# Reshaping a nanobody against a cyanobacterial DUF5069 protein

The target was a DUF5069 domain-containing protein from unclassified Cyanobacteriota, possibly just one domain of it. Its site combined helical side chains with neighbouring loops and the C-terminal tail.

Target sequence: MSPTSPREGTETVAGIGWMARMIDKARLDAQGELAQFDLVYPCPMDRRLLEQLGIDGPAFQQVVLANETDEAIVAELQSRNLLPA

Starting nanobody: QVQLVESGGGSVQAGGSLRLSCAASGQKLAYQPVGWFRQAPGKEREGVAALGGINRKTYYADSVKGRFTVSLDNAKNTVYLQMNSLKPEDTALYYCAADNFPFASPLDPEEYDYWGQGTQVTVSA

The predicted pose of the binder on its target:
Amino acid sequence: MSPTSPREGTETVAGIGWMARMIDKARLDAQGELAQFDLVYPCPMDRRLLEQLGIDGPAFQQVVLANETDEAIVAELQSRNLLPA
Amino acid sequence: QVQLVESGGGSVQAGGSLRLSCAASGQKLAYQPVGWFRQAPGKEREGVAALGGINRKTYYADSVKGRFTVSLDNAKNTVYLQMNSLKPEDTALYYCAADNFPFASPLDPEEYDYWGQGTQVTVSA
């Protein structure tokens, strides 16, 4: 099956813009499937969001790979005090 | 789709205080940049005070530093602007604004997508 392209940057997770797209990009990058969309992880926008979160690209990718849903990803970031609970 | 409703405006003499409230519904403000802006007649809208998105840093225009305080009550999903030592030049229509992108420039009104309708503050000499 072909992978689905990343969600648009305007789609939110927990009200956070770019988060949906960055999650999808991190997952596709780990699967070796991001380059087909002419995208890279992390890109400049990913780096800006990662800076706000206080986590680097590889570490955020590990959070994404360990959690099946957006909700679980948010919960993990909250448990690490990277997002307010 | 956050909706923002300002309240707490009114008339006060110079030296007085007011507290503005901005109640948000439809989305939690905990992760969003949120701020206060004002527009006096014949002037462009300008940033007054803001909270950064995820990192919650505070930002103030030089003209209000030491006099105004922005804060967020997460439980009430409400942003406040405490305005002390008010001056006639603080007279303006005050707006609450929020954005989905946590890296918006905090005091730049062009960076914000969601706006309240405004509450009037009038400071008499």
């Amino acid at each position: 099956m072909s992978p689905t392209s990343p969600r648009e940057g305007t789609e939110t997770v927990a009200g956070i813009g770019w988060m949906a797209r960055m999650i999808d990009k991190a997952r596709l990058d780990a699967q070796g499937e991001l380059a087909q969309f002419d995208l890279v992880y992390p890109c400049p926008m990913d780096r800006r969001l990662l800076e706000q979160l206080g986590i680097d690209g590889p570490a955020f990718q590990q959070v994404v790979l360990a959690n099946e849903t957006d909700e679980a990803i948010v919960a993990e970031l909250q448990s690490r005090n990277l997002l307010p609970a | 789709q956050v909706q923002l409703v300002e309240s707490g405006g009114g008339s006060v003499q110079a030296g007085g205080s007011l507290r503005l409230s901005c109640a948000a519904s439809g989305q939690k403000l905990a992760y969003q940049p949120v701020g206060w802006f004002r527009q006096a007649p014949g002037k462009e809208r300008e940033g007054v005070a803001a909270l950064g998105g995820i990192n919650r840093k505070t930002y103030y225009a030089d003209s209000v530093k030491g006099r105004f305080t922005v804060s967020l009550d997460n439980a009430k999903n409400t942003v406040y602007l405490q305005m002390n030592s008010l001056k006639p030049e603080d007279t303006a229509l005050y707006y609450c604004a929020a954005d989905n992108f946590p890296f918006a420039s905090p005091l730049d009104p062009e960076e914000y997508d969601y706006w309240g309708q405004g509450t009037q503050v009038t400071v008499s000499a």

On the target, the helices supplied M45, R48, L49, Q52, L53 and Q78, and the loops T12, A14 through W18, and L83 through A85. Numbering runs sequentially along each chain, without an antibody scheme. Substituted residues always belong to the nanobody, and their contact partners to the target.

Every structure here was computed, and every verdict on binding came from a prediction of interface quality rather than an experiment. Each design was built on and compared with the current lead, initially the starting nanobody.

1. N100G/F103V changed CDR3, where N100 touched target T12 and made a backbone hydrogen bond with G17, and F103 lay against M45, R48 and L49. The design ranked worse. Glycine kept the backbone bond but lost T12, while valine only grazed R48 and Q52. The smaller side chains probably covered too little surface.

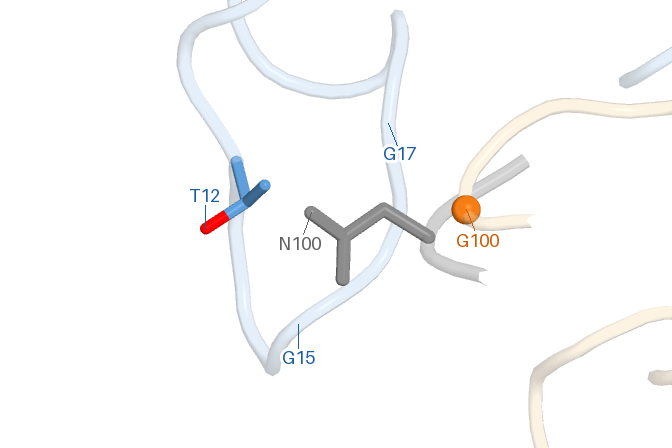
N100G near T12, G15 and G17, with the old side chain in gray, the new in orange and target residues in blue. The close-ups each come from a single predicted structure, whose polar contacts are dashed; the discussion ignores those that don't recur across predictions.

2. Y31W/I54M altered CDR1 and CDR2. Y31 nestled among target A14, I16, L83 and P84, hydrogen bonding to Q78 and the P84 backbone, while I54 touched Q52, L53 and L83. By the model, binding became far less likely, and no reliable pose emerged. Tryptophan's bulk and missing hydroxyl may have been responsible, though methionine could have contributed.

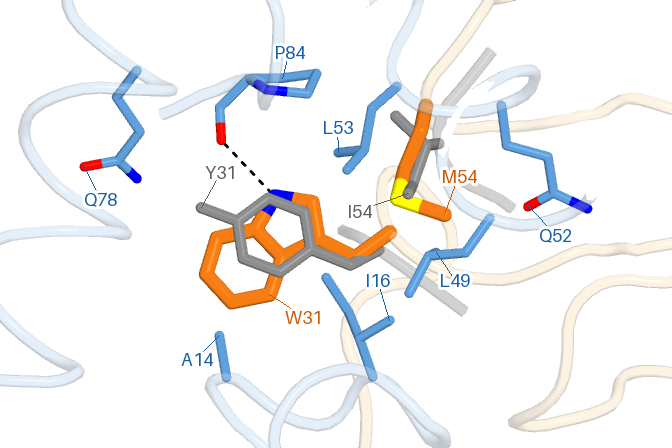
Y31W/I54M with target A14, I16, Q52, L53, Q78 and P84.

3. N100S/F103T put small polar residues at the positions facing target T12 and G17, and M45, R48 and L49. It ranked worse than the current lead. Serine preserved only the backbone bond, and threonine just brushed R48. The helix's nonpolar surface seemed to favor a broad ring.

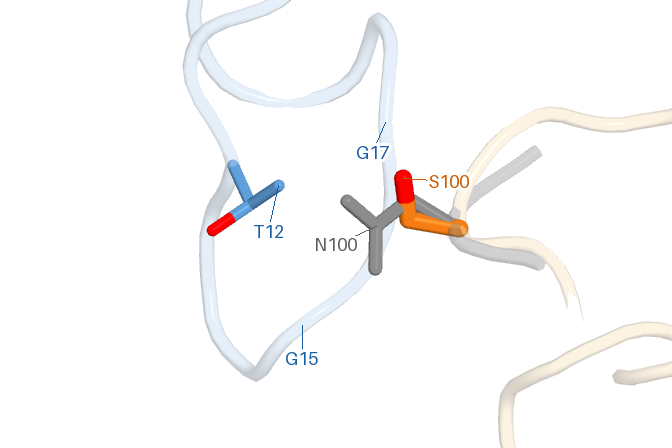
N100S beside target T12, G15 and G17.

4. F101Q/P102L replaced a CDR3 ring touching target G9, T10, G17 and W18, and a proline touching I16. The model judged this design less likely to bind. Glutamine found no lasting partner, while leucine reached R48 and L49 and the nanobody's F103 lost L49. Removing proline may have loosened the loop.

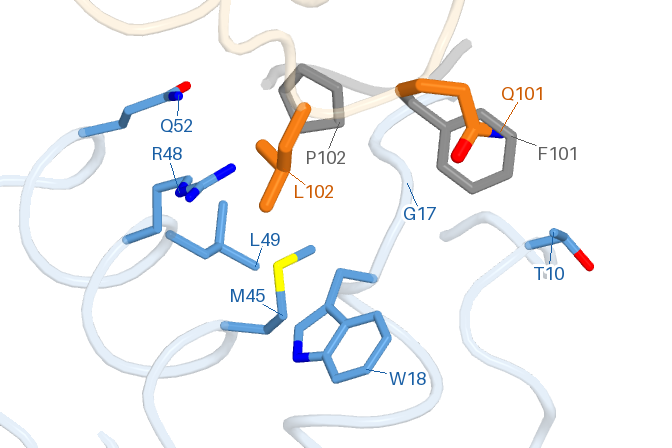
F101Q/P102L near target G17, W18, R48 and L49, with the old binder overlaid on the new pose.

5. I54V/F101M trimmed the residue against target Q52, L53 and L83 and removed the ring beside G17 and W18. The result ranked worse. Valine kept its partners and added I16, and methionine kept most of its own. However, CDR3 contacts shifted, with the nanobody's F103 losing M45 and N100 losing T12, which may have outweighed the gains.

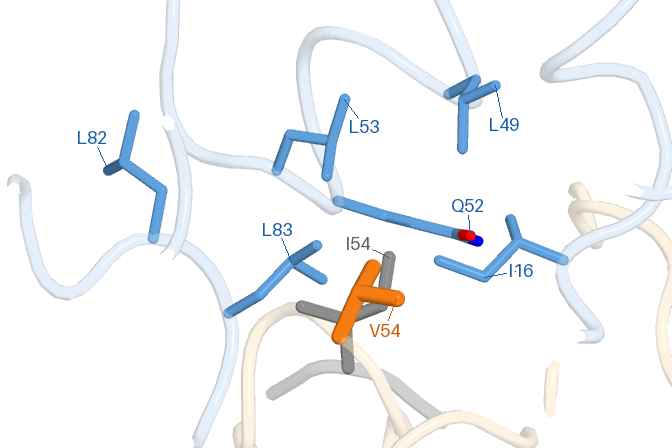
I54V among target I16, Q52, L53 and L83.

6. P33V/G52L/I54L/N100Q spanned all three CDRs. P33 and G52 had no persistent contacts, I54 met target Q52, L53 and L83, and N100 met T12 and G17. This design ranked better and became the current lead. Q100 kept the backbone bond and reached G15, L54 held Q52 and L53, L52 grazed target Q52, and V33 stayed clear. Glutamine's reach may have helped, but no substitution could be credited alone.

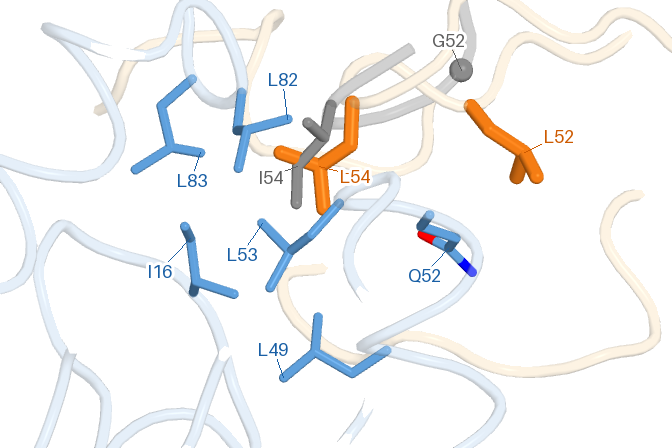
G52L/I54L near target I16, L49, Q52 and L53.

7. L54Y/F101Y placed tyrosines where leucine had touched target Q52 and L53, and phenylalanine G9 and G17. The design was far less likely to bind, by the model, which could not place it with confidence. A rigid ring at 54 plausibly crowded a space suited to aliphatic side chains.

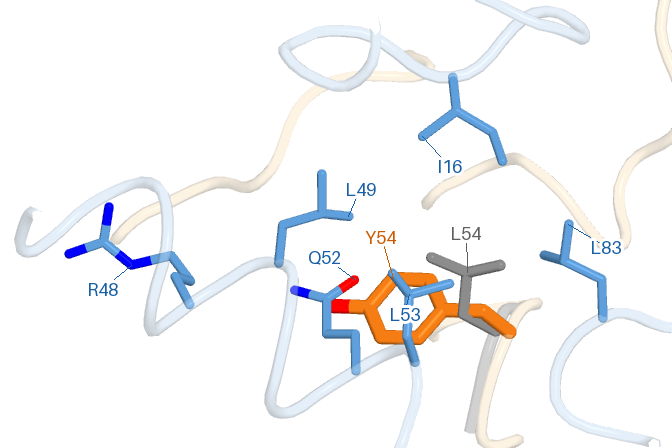
L54Y overlaid on the earlier design's pose, near target I16, Q52 and L53.

8. Y31E/F101N exchanged the tyrosine between target I16 and P84, and the phenylalanine by G9 and G17, for polar residues. It ranked far worse, without a dependable pose. Glutamate would have put a charge into a largely nonpolar pocket, although this pair could not separate the two effects.

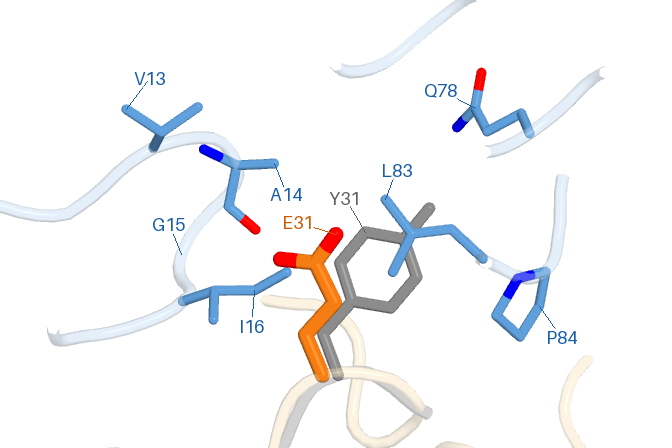
Y31E overlaid on the earlier design's pose, among target A14, I16, Q78 and P84.

9. K28R/A104I changed a CDR1 lysine hydrogen bonded to the target's A85 backbone and a CDR3 alanine that skimmed R48. The model rated it more likely to bind, making it the current lead. Arginine kept the bond, while isoleucine had no consistent partner. The benefit may have been indirect: the nanobody's F103 regained L49, P102 gained G17, and L54 traded L53 for I16.

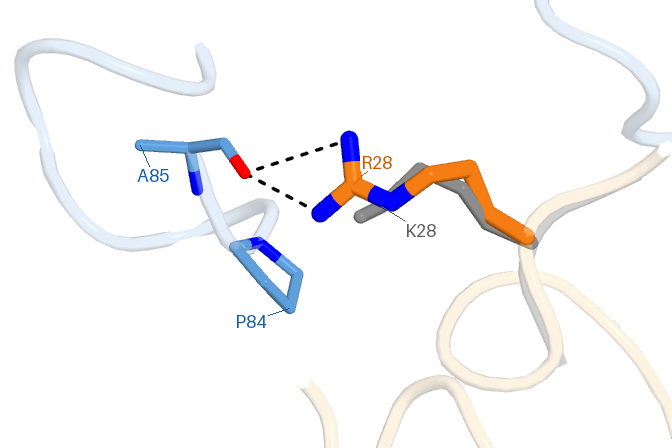
K28R beside target P84 and A85.

10. L54H/F103W enlarged the residue touching target I16 and Q52 and the ring resting on W18, M45, R48 and L49. The design ranked far worse and had no trustworthy pose. Histidine brought polarity where leucine had fitted, and tryptophan may have been too large for its patch.

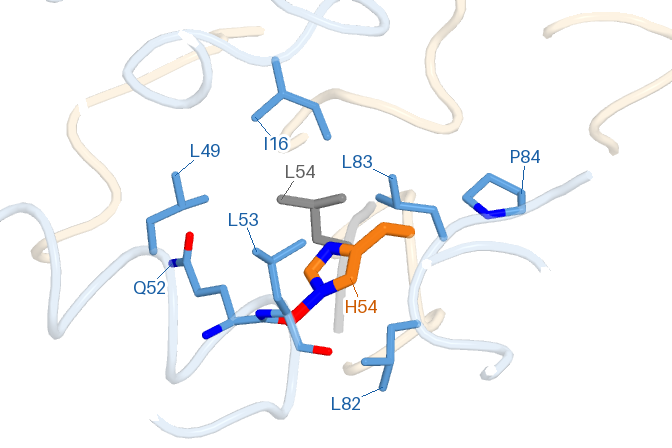
L54H near target I16, L49, Q52 and L53.

11. P102K/F103R introduced positive charges. P102 had touched target G17 and L49, its backbone bonding to Q52, while F103 covered W18, M45, R48 and L49. Predicted binding became much less likely. Lysine lay along L49 and Q52 without that bond, and arginine made no stable contact, perhaps repelled by target R48.

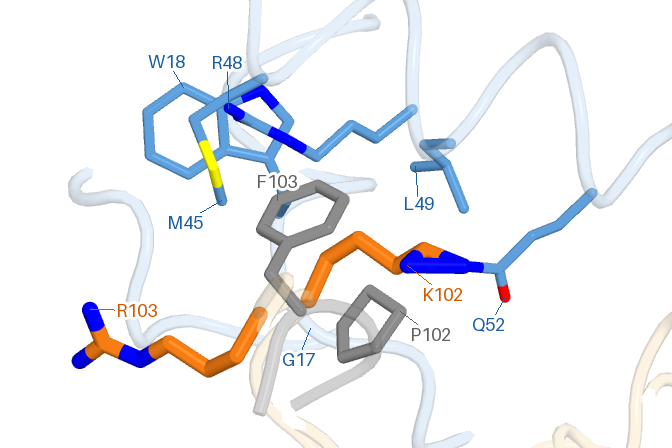
P102K/F103R facing target W18, M45, R48, L49 and Q52.

12. A30Y/Y31F/F101L/F103N changed the alanine on target P84, the tyrosine bonded to Q78 and P84, and both CDR3 rings around W18 and M45. It ranked far worse, leaving the pose uncertain. Losing the hydroxyl at 31 and the ring at 103 were both plausible causes, among several.

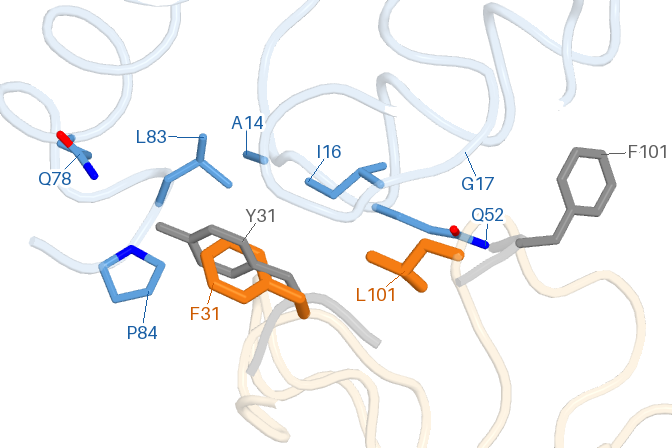
Y31F/F101L with target I16, G17, Q78 and P84.

13. P102F/F103I moved the aromatic ring one position earlier, replacing the proline by target G17, L49 and Q52 and the phenylalanine over the helix. By the model, this design was far less likely to bind. F102 picked up W18 and M45, but the Q52 bond disappeared and I103 had no regular partner. A neighbouring ring apparently could not stand in for F103.

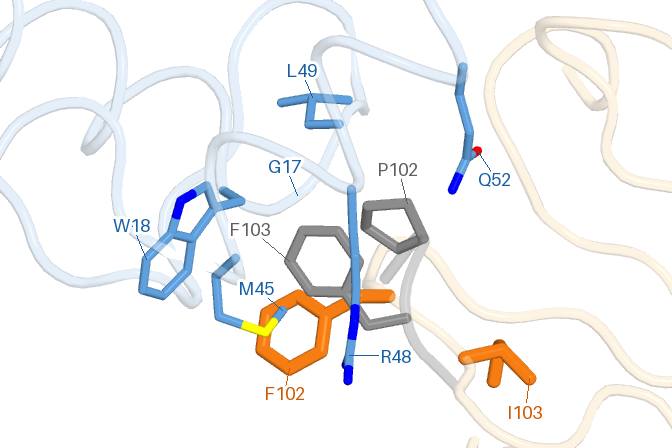
P102F/F103I near target W18, M45, R48, L49 and Q52.

14. A30G/P102L removed a methyl group touching target P84 and the proline against G17 and L49. The ranking was worse. Glycine scarcely reached P84, and leucine kept the backbone bond to Q52 but lost G17 and L49. Both substitutions probably added flexibility at the expense of fit.

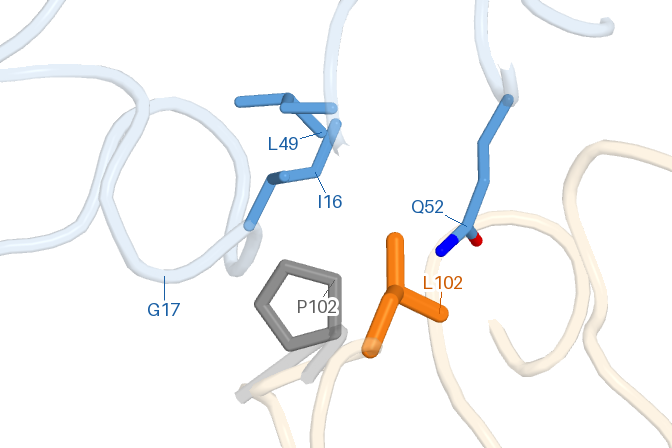
P102L beside target G17, L49 and Q52.

15. L54S/P102R replaced the leucine on target I16 and Q52 and the proline on G17 and L49. It ranked far worse, with no convincing placement. Serine likely left nonpolar surface uncovered, while arginine added charge near the target's R48.

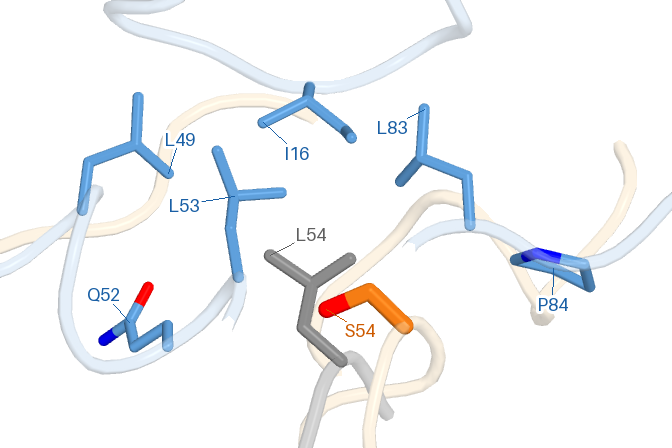
L54S near target I16, Q52 and L53.

16. Q32L/F101N changed a CDR1 glutamine bonded to the target's G15 backbone and the ring touching G17, W18 and M45. This design ranked better and took over as the current lead. Leucine only brushed G15, asparagine had no lasting contact, and the nanobody's L54 regained L53. These contacts did not explain the gain, but tolerance of F101N here pointed to Y31E as the likelier problem in design 8.

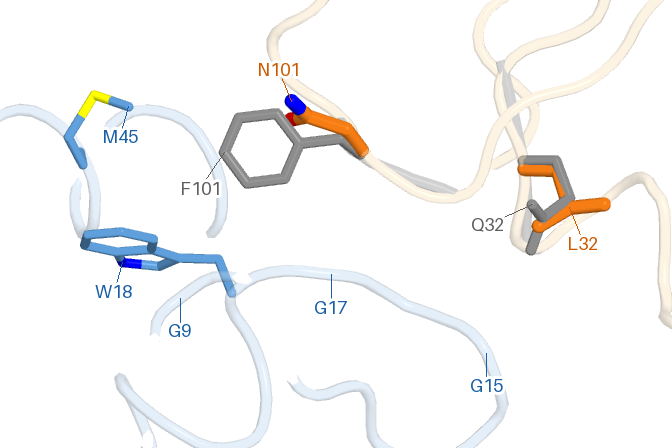
Q32L/F101N with target G15, G17, W18 and M45.

17. Y31L/L32W swapped the tyrosine bonded to target Q78 and P84 for leucine, and enlarged its neighbour by G15. The model found binding far less likely and settled on no reliable pose. Leucine could not supply tyrosine's side-chain hydrogen bonds, and tryptophan may have added crowding.

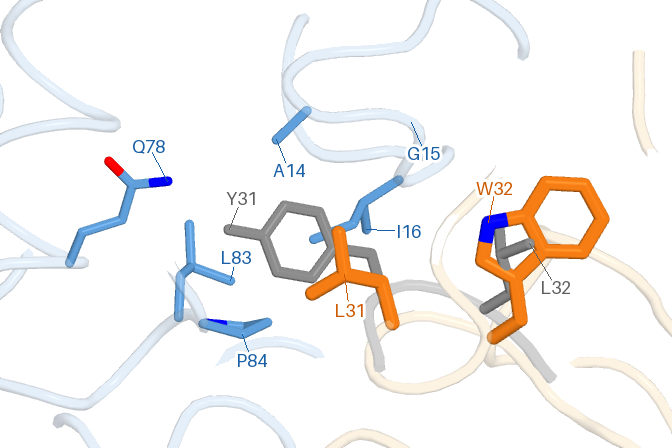
Y31L/L32W near target G15, I16, Q78 and P84.

18. Y31R/L32R/L54R/P102Y put arginines at the tyrosine pocket, beside target G15, and against I16, Q52 and L53, and replaced the proline on G17 and L49. It ranked far worse and lacked a credible pose. So much charge against mostly nonpolar surface was probably costly.

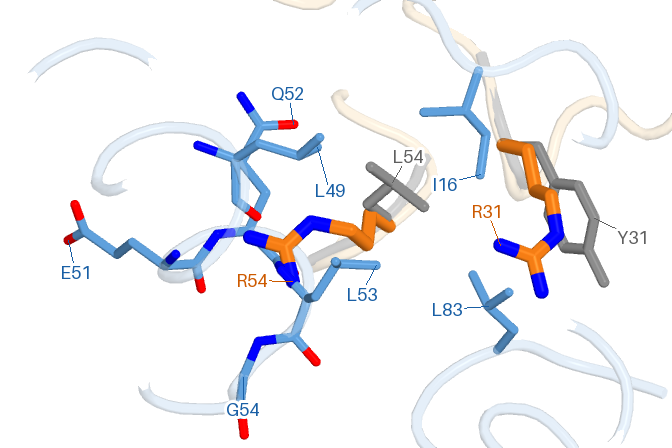
Y31R/L54R overlaid on the earlier design's pose, near target I16, L49, Q52, L53 and L83.

Design 16 was the best overall, carrying K28R/Q32L/P33V/G52L/I54L/N100Q/F101N/A104I. It ranked far better than the start, with a confidently predicted interface.

Final nanobody: QVQLVESGGGSVQAGGSLRLSCAASGQRLAYLVVGWFRQAPGKEREGVAALLGLNRKTYYADSVKGRFTVSLDNAKNTVYLQMNSLKPEDTALYYCAADQNPFISPLDPEEYDYWGQGTQVTVSA

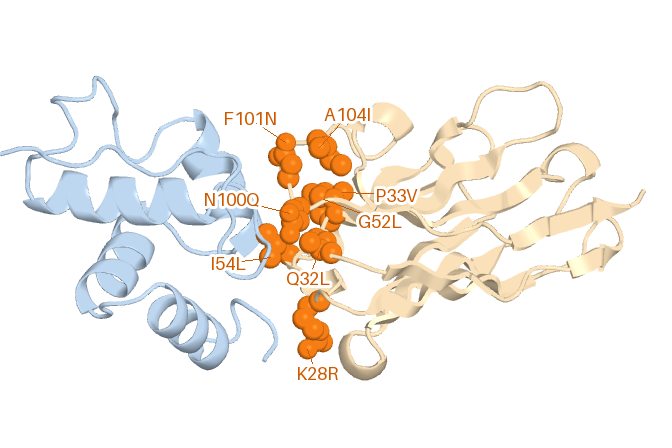
The final complex, with the target pale blue, the binder pale orange and side chains that differ from the start as orange spheres.

For this target, the predictions favored a tyrosine at nanobody position 31, filling the pocket of target A14, I16, L83 and P84 and bonding to Q78 and the P84 backbone. They favored phenylalanine at 103 over W18, M45, R48 and L49, proline at 102 beside G17 and L49, and a medium aliphatic residue such as leucine at 54 against I16, Q52 and L53.

Around that core, the preferred design used Q100 to touch T12 and G15 while its backbone bonded to G17. The nanobody's R28 and A30 held the target's tail, and N55 met Q52. Position 101 did not need a ring in that setting.

The predictions argued against replacing Y31, P102 or F103, and against polar, charged or aromatic residues at 54. Because substitutions always came in groups, these preferences were inferences from recurring patterns.